# Minibinder changes against a tRNA-binding domain-containing protein

The target is a tRNA-binding domain-containing protein, and the binder is an 86-residue minibinder.

Target sequence: MSDANVPAEISWADFERVLIVAGTVTRVEAFPEARRPAWKVWVDFGPYGERKTSAQIVSLYRPEDLVGRQIVGVINFPEKQVGPFRSQFLLTGFHTDEGVVITTVERPVPNGSRLS
Starting design, the first baseline: SEEEIEELKKAIKILKAIIEMLEEIAKAIRKAIRELAKKQRENNSEEIKKEIQMARKMYNALNIAIFALMVMLEKAKEKLKKAKKQ

Folding the sequences together gives this model.
């Protein structure tokens, strides 16, 4: 098995340019206009405000599994139009054969806590 | 038409009932998975691991089915709204 292709090294400054923040899911709705099953997800990022995104996490998560859960998002990407829906952040997770497994915090942190 | 409106109202009521029933089944499966996970942490077993895997597959498939019904429900609601406008 060959080694994975590792991108070029980054600086601490490069890492700090990515704003990675914990937030709490406040609202989940079906996204029927999406090409694949997706939830629309609203997240309270504390001082950074409420932001929304869509995520293909329907197989692993029901709305009640998501509402009230803390997640980890990247909030300083440009907004992206996905059909009629404007996605405002990246909900982080891991792709698996069963679907996307989202990230969380091991124990509660204030909304808006920055990952470093 | 009035007939179309009544048929849409019936369809919506039926879809809501089916979704609610399936959501209760999904909730029960999720609870079972949590209990199995507790047992696995206390007493690591290949048999319990297989049970968890099977239950997760059932849960995932049910989640997709419920989502499909939710889309059907939203479409029926939109049709009803249009039918009430003529």
């Amino acid at each position: 098995m060959s080694d994975a292709n590792v991108p070029a090294e980054i600086s601490w400054a490069d890492f700090e340019r990515v704003l990675i923040v914990a937030g709490t899911v406040t609202r989940v709705e079906a996204f029927p206009e999406a090409r694949r099953p997706a939830w629309k997800v609203w997240v309270d990022f504390g001082p950074y405000g409420e932001r929304k995104t869509s995520a293909q996490i329907v197989s692993l998560y029901r709305p009640e599994d998501l509402v009230g859960r803390q997640i980890v998002g990247v909030i300083n990407f440009p907004e992206k139009q996905v059909g009629p829906f404007r996605s405002q952040f990246l909900l982080t997770g891991f792709h698996t054969d069963e679907g996307v497994v989202i990230t969380t915090v091991e124990r509660p942190v204030p909304n808006g806590s920055r990952l470093s | 038409s009035e007939e179309e409106i009544e048929e849409l109202k019936k369809a919506i009521k039926i879809l809501k009932a089916i979704i609610e029933m399936l959501e209760e089944i999904a909730k029960a499966i999720r609870k079972a998975i949590r209990e199995l996970a507790k047992k696995q942490r206390e007493n690591n077993s290949e048999e319990i691991k297989k049970e968890i895997q099977m239950a997760r597959k059932m849960y995932n498939a049910l989640n997709i089915a419920i989502f499909a019904l939710m889309v059907m429900l939203e479409k029926a609601k939109e049709k009803l709204k249009k039918a009430k406008k003529q």

Nothing here was measured: the structures are modelled, and each change in binding reflects how a structure prediction model rated that variant's interface.

## 1. N60Q, I64N, I66R

All three changes fell on the binder's helix 2. In the baseline, N60 packed on the target's S59, I64 on V58 and S59, and I66 on R62. The design was predicted to weaken binding, so the starting design remained the baseline. Its pose was too uncertain to list new contacts. One likely problem is I66R, which puts a positive charge where the binder had met the target's own positive R62, though the three changes were not separated.

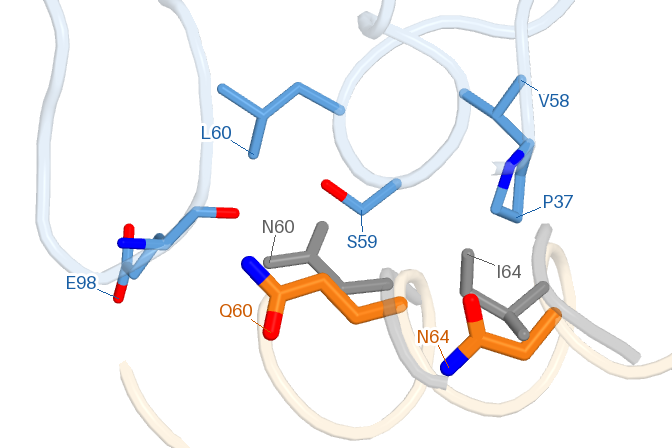
I64N and N60Q, laid onto the earlier design's pose near target residues V58, S59 and E98, with old side chains in gray, new ones in orange and the target in blue. The close-ups each come from a single predicted structure, whose polar contacts are dashed; the description keeps to bonds found in a majority of the models.

## 2. N60F, F67Q

N60 again started out against the target's S59. F67, also on helix 2, filled a mostly nonpolar pocket formed by the target's A30, P37, A38, W39 and V58. Predicted affinity was lower with this pair, and the baseline did not change. The model gave no dependable placement for either new side chain. Glutamine is polar and lacks an aromatic ring, so F67Q probably suited that pocket poorly; the part played by N60F is unknown.

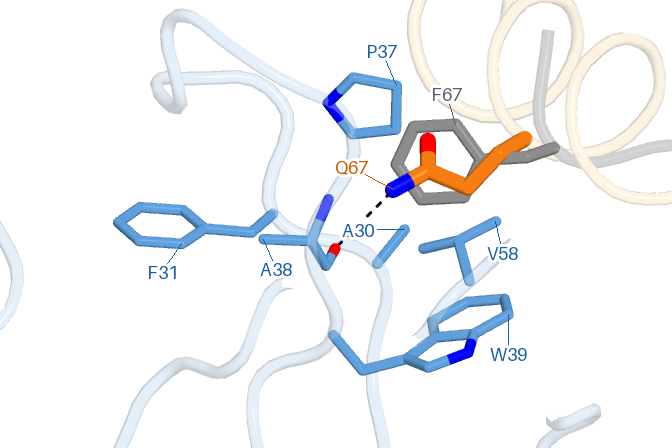
F67Q beside target residues A30, P37, W39 and V58.

## 3. Y59E, I66V, F67P

Helix 2 changed at three positions. Y59 had packed on the target's R62 and hydrogen-bonded to D65, I66 had also packed on R62, and F67 had occupied the pocket around W39. The modelled interaction got weaker, and the starting design was kept. No new contacts could be read with confidence. Proline tends to disrupt helices and is much smaller than phenylalanine, so F67P is a plausible cause, but the result doesn't judge Y59E or I66V individually.

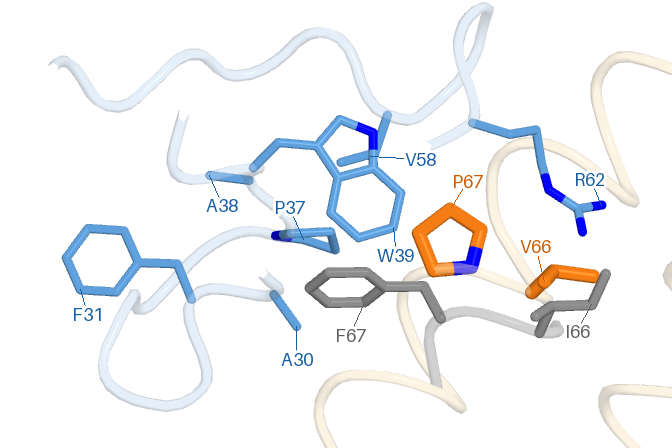
F67P and I66V near target residues P37, W39, V58 and R62.

## 4. R30H, Y59F

R30, on helix 1, packed on the target's D65 and formed a salt bridge with it. Y59, across on helix 2, hydrogen-bonded to the same aspartate and packed on R62. Together the changes were predicted to diminish binding, leaving the baseline as it was. The new arrangement was not modelled confidently. Both changes may have cost polar contact with D65: histidine is less reliably charged than arginine, and phenylalanine lacks tyrosine's hydroxyl.

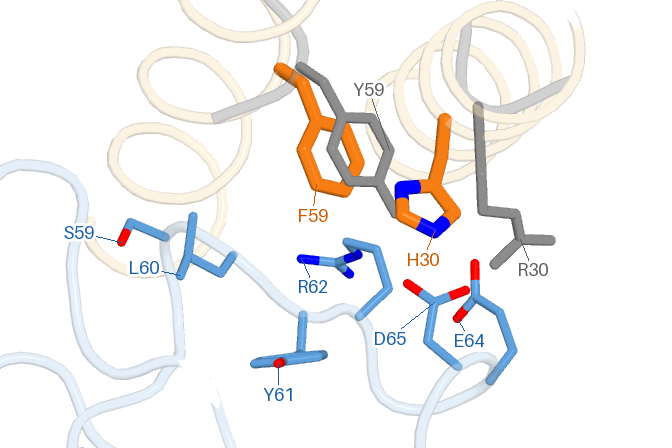
Y59F and R30H near target residues R62, E64 and D65.

## 5. F67Y, M70Y

F67 sat in the pocket lined by the target's A30, P37, A38, W39 and V58, while M70, one turn further along helix 2, packed on W39. This design was predicted to boost binding and became the new baseline. Y67 kept all of F67's packing and added hydrogen bonds to the backbone of F31 and A38. Y70 still met W39 and now reached P63 as well. A likely reason is that tyrosine at 67 kept the ring and added a polar group; how much M70Y contributed is unresolved. Elsewhere, R30 lost its packing on D65.

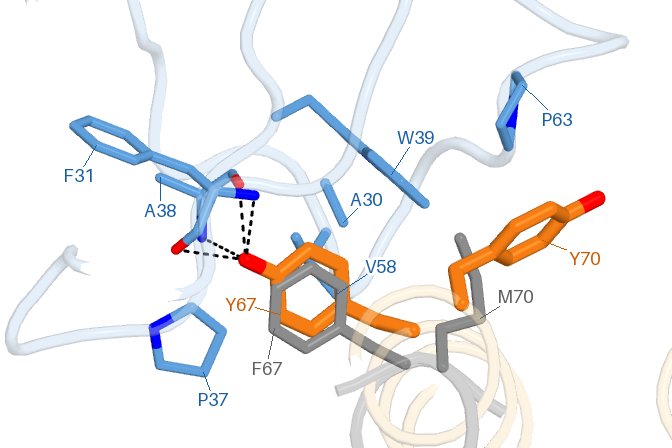
F67Y and M70Y around target residues F31, A38, W39 and P63.

## 6. N63F, E74I

In the new baseline, N63 on helix 2 hydrogen-bonded to the backbone of the target's S59 and to R62, and packed on both. E74, near the end of the contacting stretch, lay close to the target's E29, a pairing of like charges. Predicted affinity was much lower, and the baseline stayed put. The pose was unreliable, so no replacement contacts can be claimed. Phenylalanine cannot replace asparagine's side-chain hydrogen bonds, which may explain much of the loss, although E74I changed at the same time.

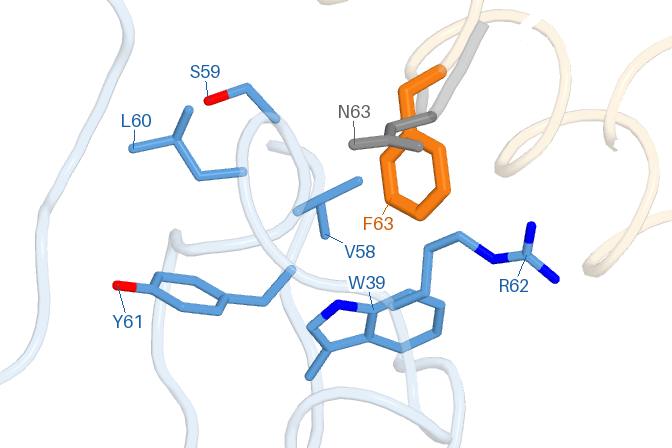
N63F near target residues S59, Y61 and R62.

## 7. Y59R, Y67W

Y59 now made only loose contact with the target's L60, R62 and D65. Y67 filled the W39 pocket and hydrogen-bonded to the backbone of F31 and A38. With both changed, the modelled interaction became weaker, and the baseline was retained. R59 gained a salt bridge with the target's E98, but W67 lost its packing on A30 and A38 and its hydrogen bond to F31. The larger tryptophan ring probably fitted this pocket less well, and the new salt bridge evidently did not make up the difference.

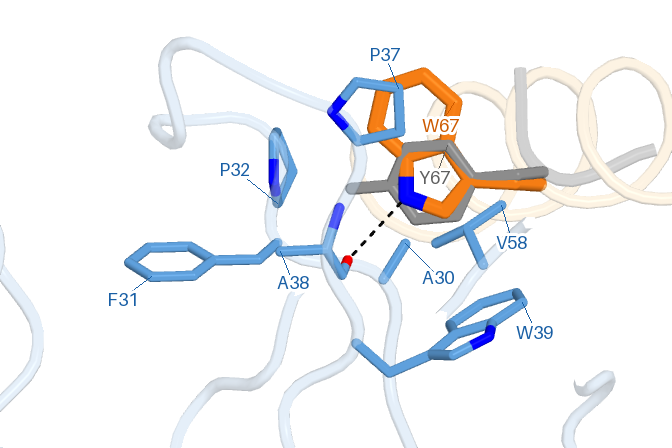
Y67W in the pocket of target residues F31, P37, A38, W39 and V58.

## 8. R56E, K75S

R56, near the start of helix 2, packed on the target's E98 and formed a salt bridge with it. K75, much further along the helix, only brushed P32. The pair was predicted to weaken binding, and neither change was carried forward. Neither new residue kept a steady contact with the target. R56E swapped an attractive charge pairing for a potentially repulsive one, which is the likelier cause; K75S gave up little visible contact.

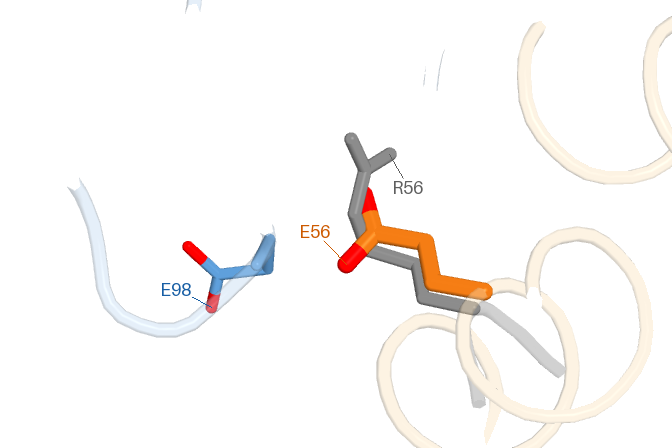
R56E beside target residue E98.

## 9. E23D, N63A, Y67F

E23, on helix 1, sat near the target's like-charged E64. On helix 2, N63 bonded to S59 and R62, and Y67 held its pocket through both packing and hydrogen bonds. This triple change was predicted to diminish binding, and the baseline remained in place. D23 formed a salt bridge with R62, yet A63 hardly met S59, and F67 lost both backbone hydrogen bonds along with its packing on A38. The lost polar contacts at 63 and 67 offer a reasonable explanation, though their shares cannot be separated.

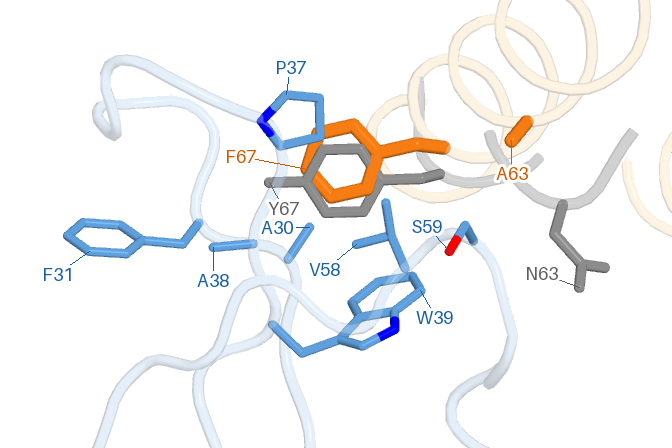
Y67F and N63A near target residues F31, A38, W39 and S59.

## 10. N60R, E74M

N60 packed on the target's S59, and E74 remained close to E29, negative beside negative. Here the modelled interaction grew stronger, and both changes entered the baseline. R60 packed on S59, L60 and E98 and formed a salt bridge with E98; M74 packed on P32. Opposite charges at R60 and E98 give a simple reason for the gain, while M74 may have helped by removing the unfavorable charge near E29.

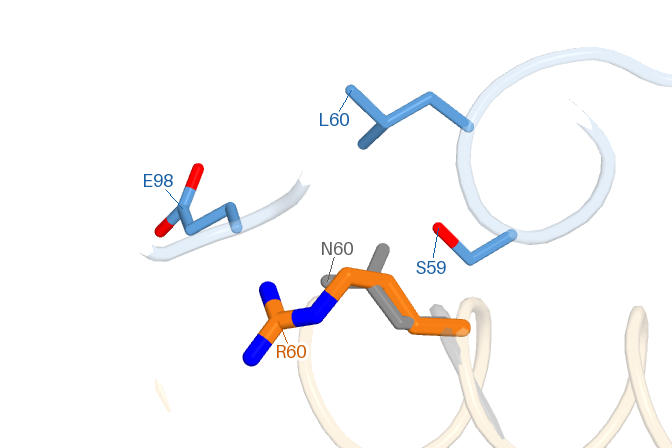
N60R reaching target residues S59, L60 and E98.

## 11. K27D, I64H

K27, on helix 1, had no steady contact with the target. I64, on helix 2, packed on the target's P37, V58 and S59. Predicted affinity was higher with these changes, which formed the next baseline. H64 kept the packing and added a hydrogen bond to S59. D27 formed a salt bridge with R62, although it also lay near the negative E64 and D65. The added polar contacts probably outweighed that crowding of negative charge, but the two changes were not tested apart.

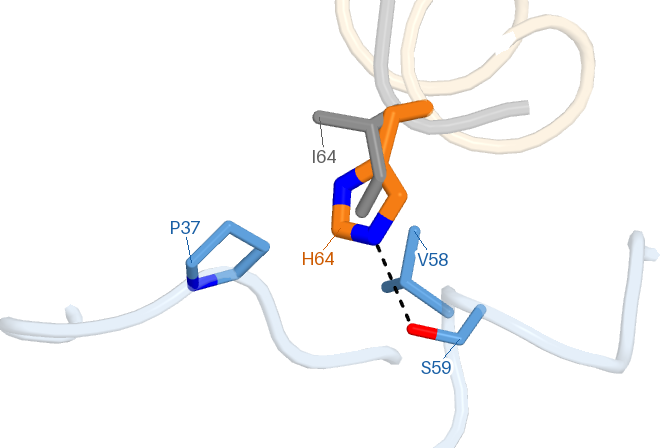
I64H against target residues P37, V58 and S59.

## 12. R56N, N63Y

Both positions are on helix 2. R56 held the target's E98 by packing and a salt bridge, and N63 hydrogen-bonded to the S59 backbone and to R62. The change was predicted to weaken binding severely, so the baseline was left alone. No trustworthy pose emerged. Asparagine at 56 has no charge to pair with E98, and tyrosine at 63 replaces a compact amide with a bulky ring; either could account for the drop.

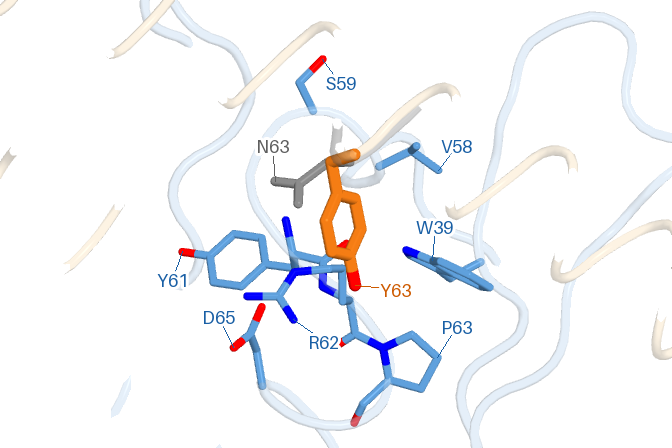
N63Y, laid onto the earlier design's pose near target residues S59, Y61, R62 and D65.

## 13. E23S, R34K, K75R

E23 packed on the target's E64 despite their like charges. R34, also on helix 1, and K75, on helix 2, had no steady contact with the target. The combination was predicted to strengthen binding and became the baseline. S23 hydrogen-bonded to E64, and its backbone hydrogen-bonded to R62. K34 remained without contact, while R75 made only a light one with P32. Removing a negative charge beside E64 is the most visible likely benefit.

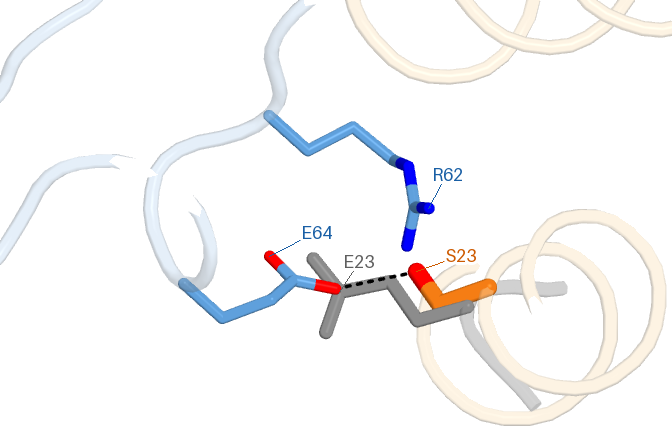
E23S near target residues R62 and E64.

## 14. S23D, R60N, R75Y

S23 hydrogen-bonded to the target's E64 and, through its backbone, to R62. R60 packed on S59 and E98, and R75 lightly met P32. Changing all three brought a large predicted loss of affinity, so the baseline held. D23 gained a salt bridge with R62 but stood close to the like-charged E64. N60 kept only faint contacts, Y75 packed on P32, and H64 lost its hydrogen bond to S59. The lost arginine at 60 and the returned negative charge at 23 may both have hurt, but these contacts do not fully explain so large a drop.

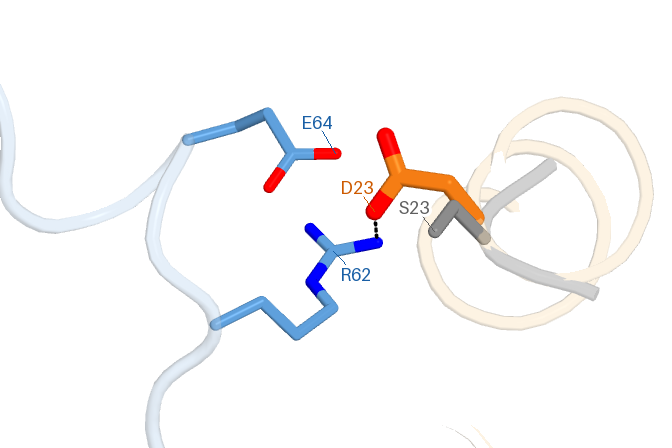
S23D near target residues R62 and E64.

## 15. A17G, E78R, K85A

None of these positions touched the target steadily: A17 is on helix 1, and E78 and K85 are toward the end of helix 2. Predicted binding was essentially unchanged, and the baseline was kept. R78 formed a salt bridge with the target's E33 but also came near the positive K40, so attraction and repulsion may have offset each other. G17 and A85 remained without contact.

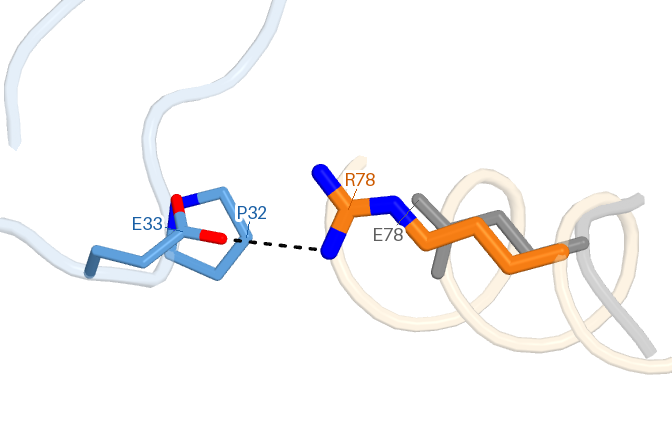
E78R near target residues P32 and E33.

## 16. A17G, Y59E, M74A

A17 had no steady target contact. On helix 2, Y59 packed on the target's L60, and M74 packed on A30 and P32. This design was predicted to boost binding and replaced the baseline. E59 formed a salt bridge with R62, a likely source of the gain because the charges are opposite. A74 touched P32 only lightly, and G17 stayed out of contact. The improvement came despite losses elsewhere, including S23's hydrogen bond to E64 and R56's packing on E98.

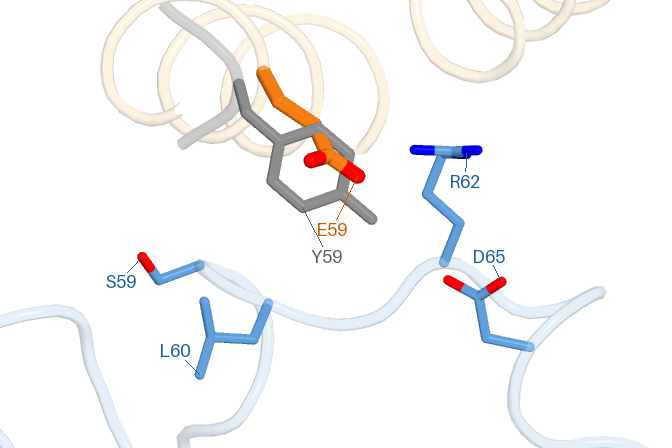
Y59E near target residues L60, R62 and D65.

## 17. E51Q, K85A

E51, at the front of helix 2, and K85, near its far end, had no steady contact with the target. The modelled interaction stayed about as strong as before, and the baseline was unchanged. Q51 and A85 made no steady contacts either, which fits the flat result.

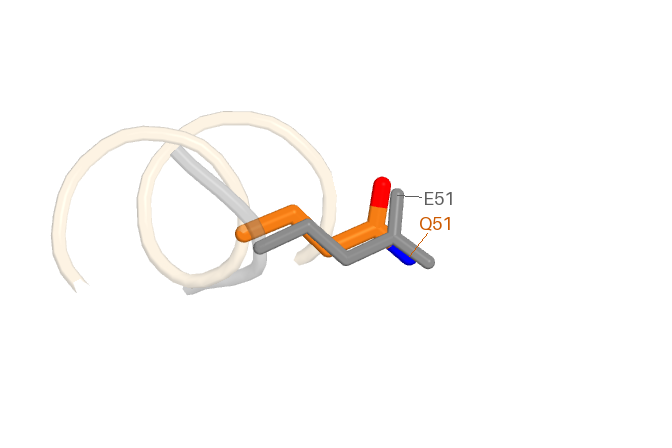
E51Q, with no target residue close enough to be drawn.

## 18. K16E, E78R

K16 on helix 1 and E78 on helix 2 both lacked steady target contact. Predicted affinity was about level with the baseline, which was retained. E16 still met nothing, while R78 formed a salt bridge with the target's E33. That extra charge pairing evidently added little in the model, and the contacts do not show why.

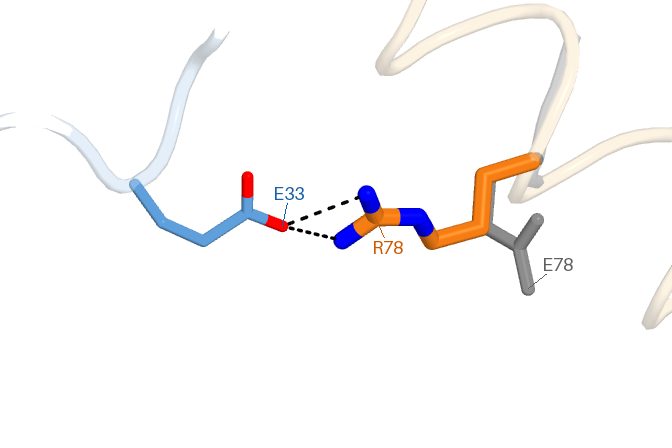
E78R near target residue E33.

## What this target wants from a binder

The best design overall was the one carrying A17G, Y59E and M74A on top of the earlier accepted changes. Its binding was predicted to be far stronger than the starting design's.

Final design: SEEEIEELKKAIKILKGIIEMLSEIADAIRKAIKELAKKQRENNSEEIKKEIQMARKMERALNHAIYALYVMLARAKEKLKKAKKQ

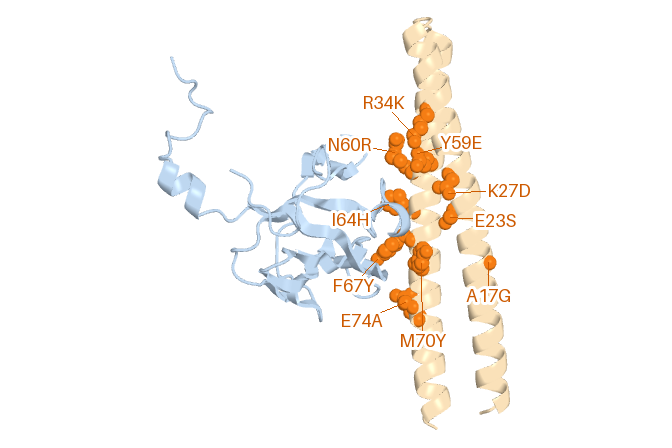
The whole final complex, with the target in pale blue, the binder in pale orange and side chains that differ from the start as orange spheres.

The predictions favor a helix 2 built around Y67. Its ring fills the pocket formed by the target's A30, P37, A38, W39 and V58, and its hydroxyl adds hydrogen bonds to the backbone. Glutamine, proline, tryptophan and phenylalanine all appeared there in weaker designs, though always beside other changes. Y70 adds packing on W39 and P63, and H64 packs on V58 and S59.

N63 looks worth keeping for its hydrogen bonds to S59 and R62: designs with phenylalanine, alanine or tyrosine there all fared worse, again never in isolation.

Charge should complement the target. The negative E98 favors arginine at 60, and losing R56 accompanied weaker predictions twice. The positive R62 favors acids at 59 and 27, although Y59E also appeared in a poor design that included F67P. R30 pairs with D65. Near E64, serine at 23 looks safer than an acid, even though aspartate there could also reach R62.

Positions 16, 51, 78 and 85 offered little predicted gain from the changes tried, even when R78 found a salt bridge. What to avoid, then, is a polar or poorly fitting side chain in the W39 pocket, a bulky ring at 63, and a charge set against its like.